Mutations in a nanobody modelled against a Thiogranum longum sulfurtransferase

The surface covered by the nanobody consists of helical segments and a proline-containing loop on a sulfurtransferase from Thiogranum longum. It presents tyrosine rings, small nonpolar side chains and several charged groups. Every structure and binding effect described here is predicted by computation, not measured.

Target sequence: MGQQLRNVPRDESGLLCDPHDWTPELARELAREDGIEELSEEHWRLIESLRNYYAKYHVPPSSTRICHDTHLTAEATHHLFPNCLEAWRIAGLPDPGEEAKAYLSAE

Starting nanobody: QVQLQESGGGLVQAGGSLRLSCAASGNTSSIDAMGWYRQAPGKEREFVAGINSVGSGYADSVKGRFTISRDNAKNTVYLQMNSLKPEDTAVYYCAALLIDDDDLYWGQGTQVTVSS

The two are predicted to dock like this:
Amino acid sequence: MGQQLRNVPRDESGLLCDPHDWTPELARELAREDGIEELSEEHWRLIESLRNYYAKYHVPPSSTRICHDTHLTAEATHHLFPNCLEAWRIAGLPDPGEEAKAYLSAE
Amino acid sequence: QVQLQESGGGLVQAGGSLRLSCAASGNTSSIDAMGWYRQAPGKEREFVAGINSVGSGYADSVKGRFTISRDNAKNTVYLQMNSLKPEDTAVYYCAALLIDDDDLYWGQGTQVTVSS
């Protein structure tokens, strides 16, 4: 019953090896690894914002774009997730490269 | 309120190279990201490459062969296409995403034809 995450391949950073494995239920399991017991509407807005942006340009959005798309302040986004790399991981998006991971972990 | 002008398309033999350019004009300070899409006859338009201030990304079918880059002083992005294959034949479109708009802005397209 709680075994989906153990059956899904992930890289050294915890990112999904195959983004097609991602489901909303898997996102909830990934969030629990960060101590996020429930994904609120604001969490889902940020997750969907990342996924929609990535579908267009296959890179993570800037902090400015995230705030625009979610209608959240930068302070609010920092309260939702430990950092944007964890949001990226929970959104089930693939390895964006080392420079992008550094950017996301600092946000 | 942004205009995109593609150039650099043409006919090239398989294994050859082309460099596409896309110059942006108008309200360029609001551009968040730029990218390239392509559409072959009878197919849907598909993502090729994208670039923003965070990084660049590529469709799997072009990784290692195509490189996107930009010159912010000229508001221009480039697509360097190496090791071209006949299946790369398509109309290539430049696209821009504005920071305050959810819709993509499109150029008119430039034809790339790769002969075997």

Numbering is sequential along each chain, with no antibody scheme applied. Initially, the nanobody's CDR1 meets target Tyr53 and Arg65, CDR2 lies across target Val59, Pro60, Ala100 and Tyr103, and CDR3 runs from target Tyr57 to Arg65 and His68. All mutations are in the nanobody. Each candidate is made from, and compared with, the best design so far, called the incumbent.

Combining D32P in CDR1 with S56N in CDR2 is predicted to be severely damaging. Asp32 hydrogen-bonds to target Tyr53 and rests against Tyr53 and Arg65, whereas proline makes no stable contact. Nanobody Ile99 also loses its packing on Arg65. Position 56 only grazes the target in either form, so the missing carboxylate is the likelier cause, although the mutations are not separated.

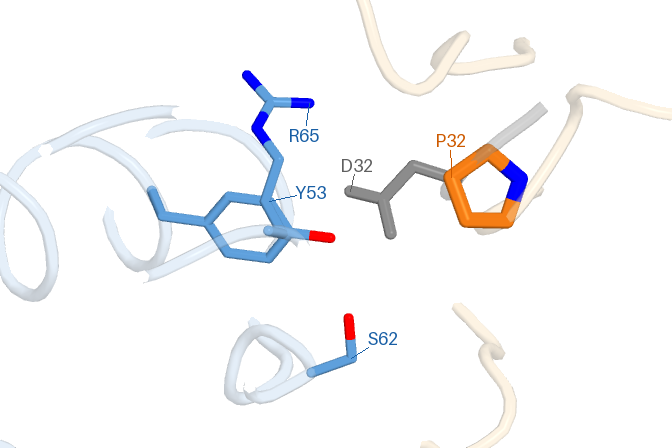
D32P with target Tyr53, Ser62 and Arg65; in the close-ups, old side chains are gray, new ones orange and target residues blue. Dashes in these pictures mark polar contacts in a single prediction; a bond that most other predictions lack is treated as absent in the text.

D101E, in CDR3, is predicted to be tolerated, with no clear gain. Both residues hydrogen-bond to target Arg65 through their backbone, a contact that should depend little on side-chain length. The incumbent stands.

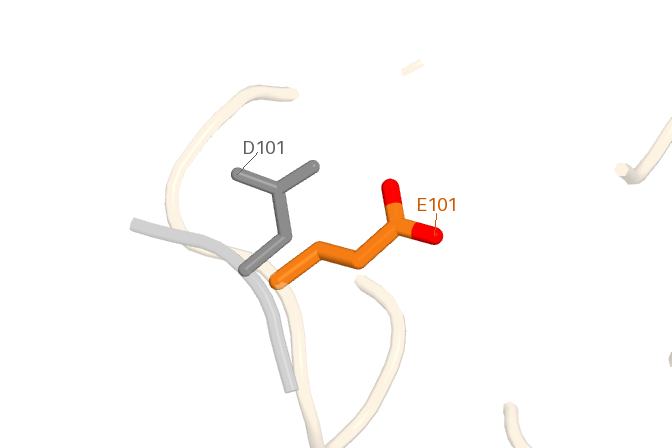
D101E, with no target residue near enough to be drawn.

With D32R and G50P, the candidate is far less likely to bind, by the model. No reliable pose emerges, so its contacts cannot be read. Arginine would replace Asp32's hydrogen bond acceptor with a positive charge beside target Arg65. Proline could distort the start of CDR2, where Gly50 skims target Tyr57 and Val59. Either might be responsible.

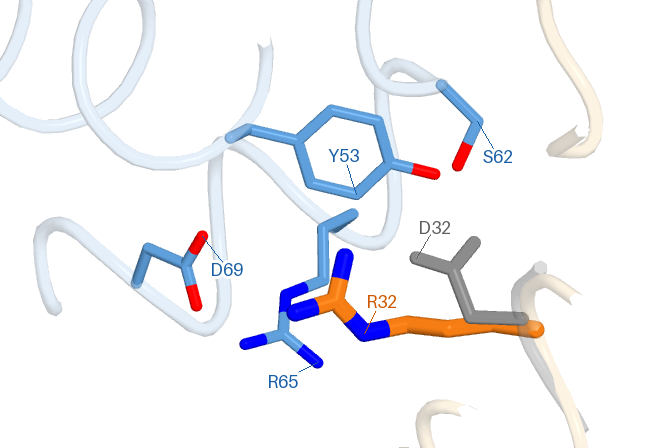
D32R laid onto the earlier design's pose, with target Tyr53, Ser62, Arg65 and Asp69.

For G55Y in CDR2 with A96W in CDR3, predicted binding is weaker. Gly55 only brushes target Val59, while tyrosine packs against Val59, Pro60, Ala100 and Tyr103. Trp96 adds a backbone hydrogen bond to target Tyr57, where alanine had no lasting contact. However, nanobody Asn52 loses its packing on Val59, and Val54 its packing on Pro60 and Ser62. The added bulk appears to displace existing contacts.

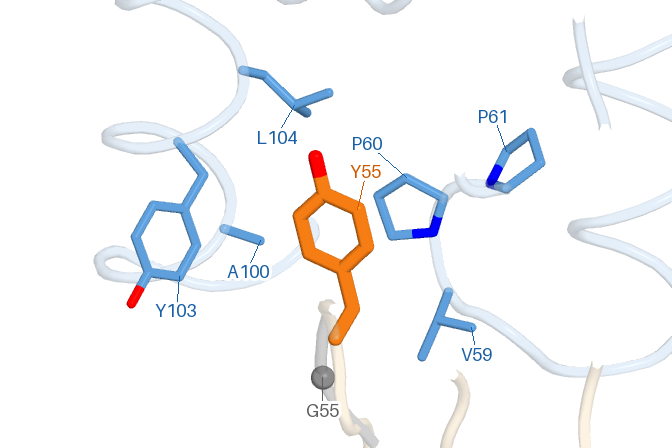
G55Y with target Val59, Pro60, Ala100 and Tyr103.

The pair D32G and D100S is predicted to be damaging. Glycine gives up Asp32's hydrogen bond and barely reaches target Tyr53. In CDR3, Ser100 gains packing and a backbone hydrogen bond at target His68, which aspartate only grazed, but neighboring Ile99 stops packing on target Thr64 and Arg65. The result is consistent with a need for Asp32, without isolating it.

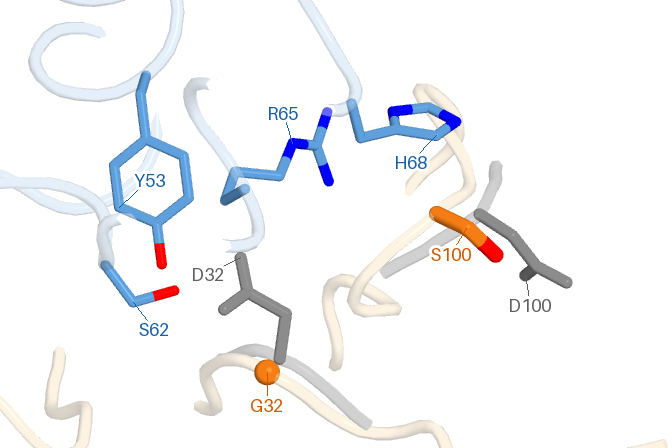
D32G and D100S with target Tyr53, Ser62, Arg65 and His68.

S53V in CDR2, together with D101E, is predicted to be advantageous. Glu101 keeps the backbone hydrogen bond to target Arg65, and valine, like serine, lies just within reach of target Ser62. Because D101E alone was neutral, S53V probably supplies the gain, though these contacts do not explain it. Both mutations enter the incumbent.

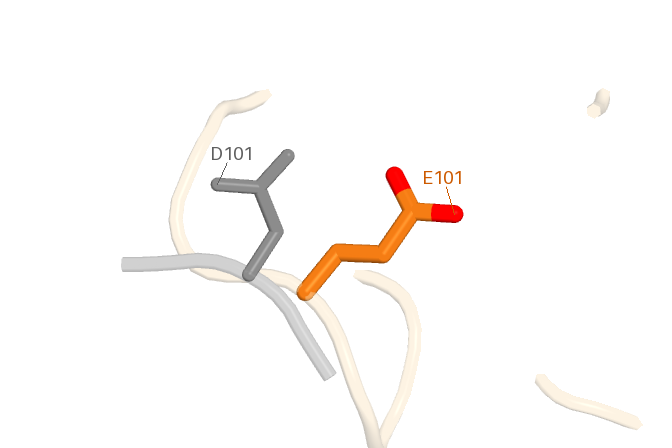
D101E, with no target residue within drawing range.

Y58R in CDR2 with D100P gives a candidate less likely to bind, by the model. Both residues at position 58 make only glancing contact with target His58. Pro100 retains the packing and backbone hydrogen bond that Asp100 makes with target His68 in this incumbent, but nanobody Ile99 loses its packing on Arg65. Proline may constrain CDR3, although arginine could also contribute.

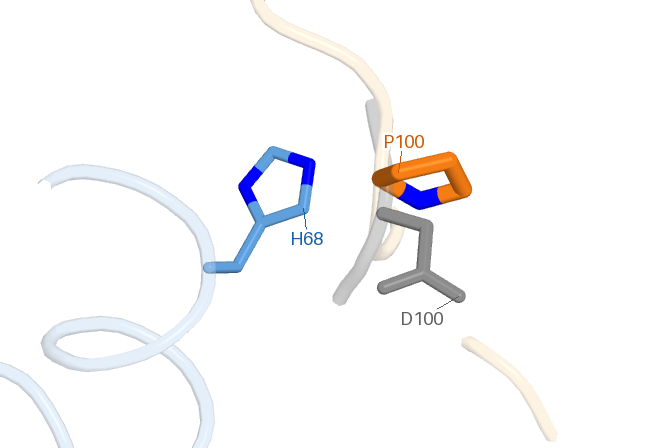
D100P with target His68.

G55D alone is predicted to be damaging. Aspartate packs against target Val59 and Ala100, where glycine hardly touched the surface. These nonpolar partners offer a carboxylate little compensation for shedding water. Since the uncharged tyrosine also appeared in a poorer candidate, the broader inference is that this position needs glycine's small size or backbone freedom.

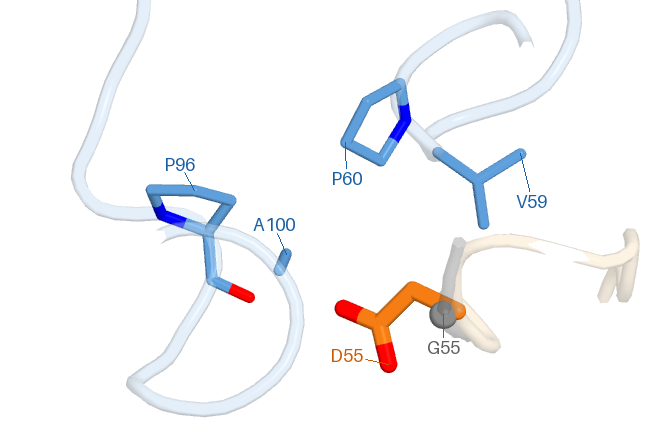
G55D with target Val59, Pro60, Pro96 and Ala100.

With G57L, also in CDR2, predicted binding is much weaker. Glycine sits lightly against target His58 and Val59, and leucine packs on Val59 and Pro96. Elsewhere, nanobody Asn52 loses its hydrogen bond to target Tyr53, Asp32 its packing on that ring, and framework Phe47 its packing on target Tyr57. Leucine seems to wedge the interface away from both tyrosines.

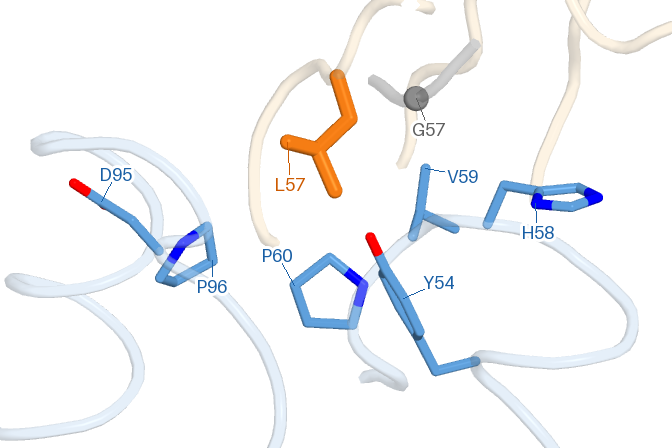
G57L with target His58, Val59, Pro60 and Pro96.

S56T leaves predicted binding essentially unchanged. Threonine keeps serine's hydroxyl and its marginal contact with target His58 and Val59, so the extra methyl group apparently finds little to do. Ser56 is retained.

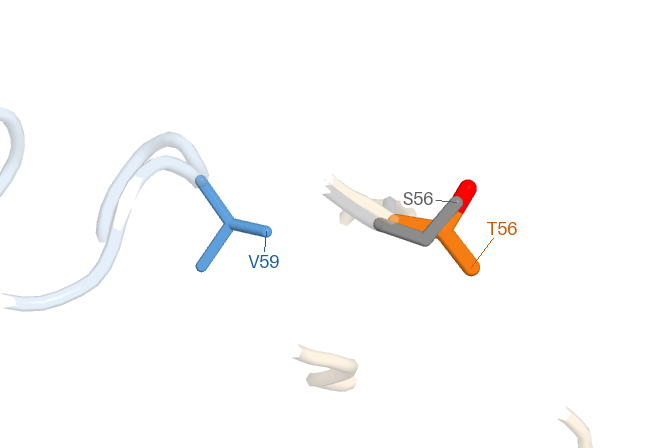
S56T with target Val59.

Y58R paired with L97P in CDR3 is predicted to be damaging. Arg58 loses tyrosine's faint contact with target His58. Leu97 packs on target Tyr57 and Arg65, but proline reaches only Tyr57. Nanobody Ile99 also loses its backbone hydrogen bond to Arg65 and its packing on Thr64 and Arg65. A distorted CDR3 is plausible, but Y58R occurs in both poorer proline-bearing CDR3 candidates and may share responsibility.

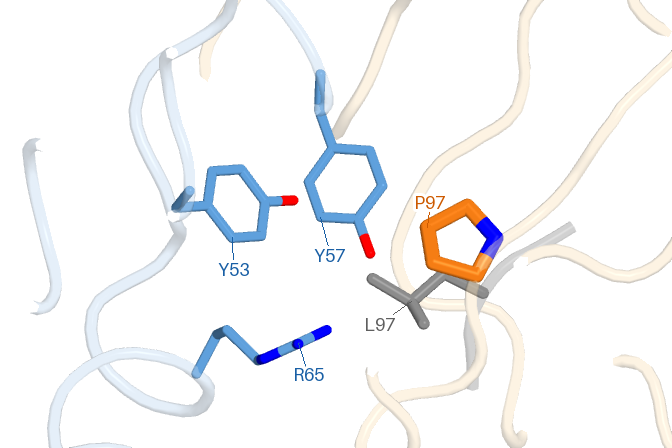
L97P with target Tyr53, Tyr57 and Arg65.

After G55S and S56N, the nanobody is less likely to bind, by the model. Ser55 extends glycine's light contact with target Val59 to Pro60, Pro96 and Ala100 without packing firmly, while Asn56 grazes Val59 and no longer His58. Even a small side chain at position 55 thus accompanies a loss, which fits a preference for glycine, although S56N is not cleared.

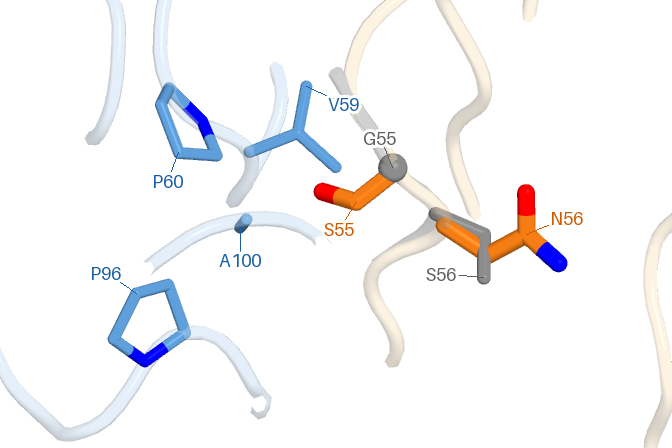
G55S and S56N with target Val59, Pro60, Pro96 and Ala100.

For A33L in CDR1, predicted binding is stronger. Alanine scarcely reaches target Tyr53, whereas leucine packs against target Tyr57, and nanobody Tyr58 gains a backbone hydrogen bond to target His58. The larger nonpolar side chain appears to fill available space beside the aromatic ring while preserving existing contacts. This candidate becomes the incumbent.

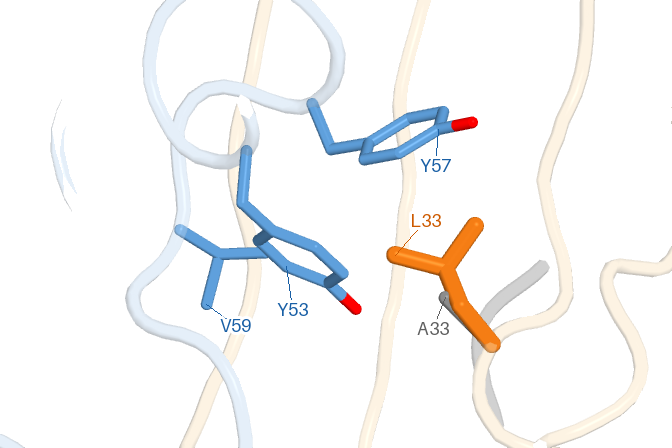
A33L with target Tyr53, Tyr57 and Val59.

The CDR3 mutation D102E is predicted to be tolerated. Either acid forms a salt bridge with target Arg65 while lying near the like charge of target Asp69. The longer side chain seems not to shift this balance, and Asp102 stays.

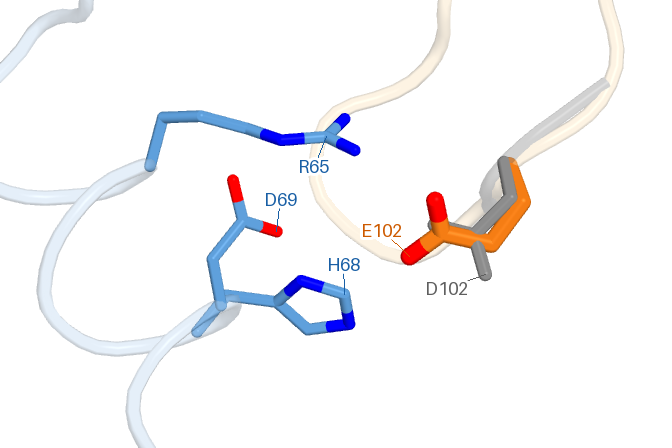
D102E with target Arg65, His68 and Asp69.

I99E makes little difference to predicted binding and is not adopted. Glutamate keeps isoleucine's packing on target Thr64 and its backbone hydrogen bond to Arg65, but loses the packing on Arg65 and the backbone bond to His68. Nearby positive charge may compensate. The result cautions against blaming earlier losses solely on Ile99's packing against Arg65.

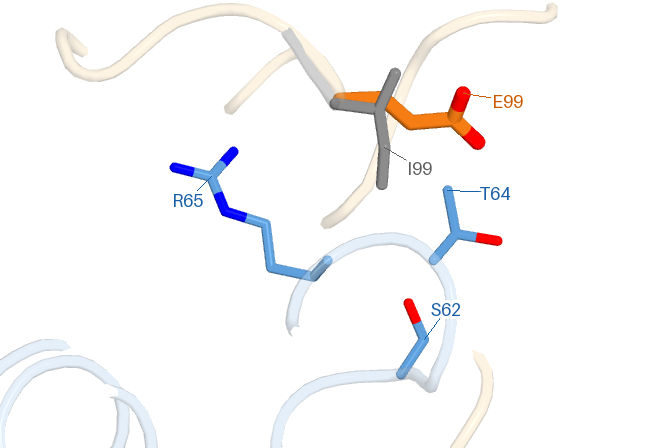
I99E with target Ser62, Thr64 and Arg65.

L97Y is predicted to be tolerated, without displacing the incumbent. Tyrosine packs on target Arg65 but gives up leucine's contact with target Tyr57. Nanobody Asp32 loses its packing on target Tyr53, and Asp102 its salt bridge. The contacts do not explain why these losses cost so little.

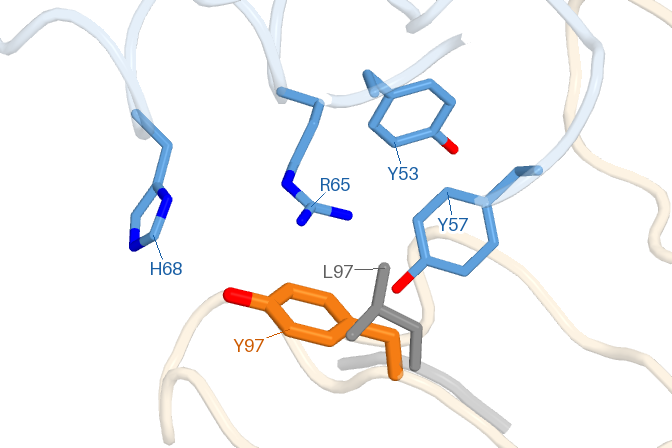
L97Y with target Tyr53, Tyr57, Arg65 and His68.

The best design overall carries A33L, S53V and D101E, and its predicted binding is much stronger than that of the start. In its confidently modelled interface, nanobody Val53 packs on target Tyr103, a possible reason for valine's benefit, and Asp32 also forms a salt bridge with target Arg65.

Final nanobody: QVQLQESGGGLVQAGGSLRLSCAASGNTSSIDLMGWYRQAPGKEREFVAGINVVGSGYADSVKGRFTISRDNAKNTVYLQMNSLKPEDTAVYYCAALLIDEDDLYWGQGTQVTVSS

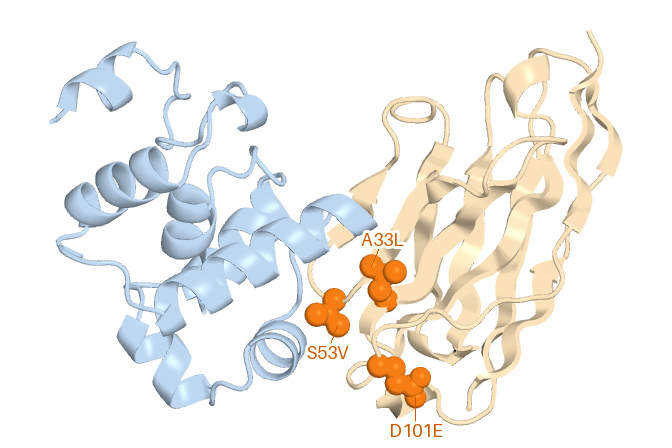
The final complex, with the target pale blue, the nanobody pale orange and side chains that differ from the start as orange spheres.

The predictions favor a binder that engages target Tyr53, Tyr57 and Arg65 together. Nanobody Asp32 and Asn52 supply hydrogen bonds to Tyr53, while nonpolar Leu33, Phe47 and Leu97 cover Tyr57. Valines at nanobody positions 53 and 54 suit the patch around target Tyr103. CDR3 holds Arg65 and His68 largely through its backbone, with either acid acceptable at 101 and 102 and some latitude at 97 and 99.

The predictions disfavor replacing nanobody Gly55 or Gly57, even when a larger residue adds contacts. Less certainly, because these mutations came only in pairs, they argue against removing Asp32, placing arginine at 58, or introducing proline at 50, 97 or 100. Added nonpolar bulk is favored where there seems to be room for it, as beside target Tyr57, provided the surrounding contacts survive.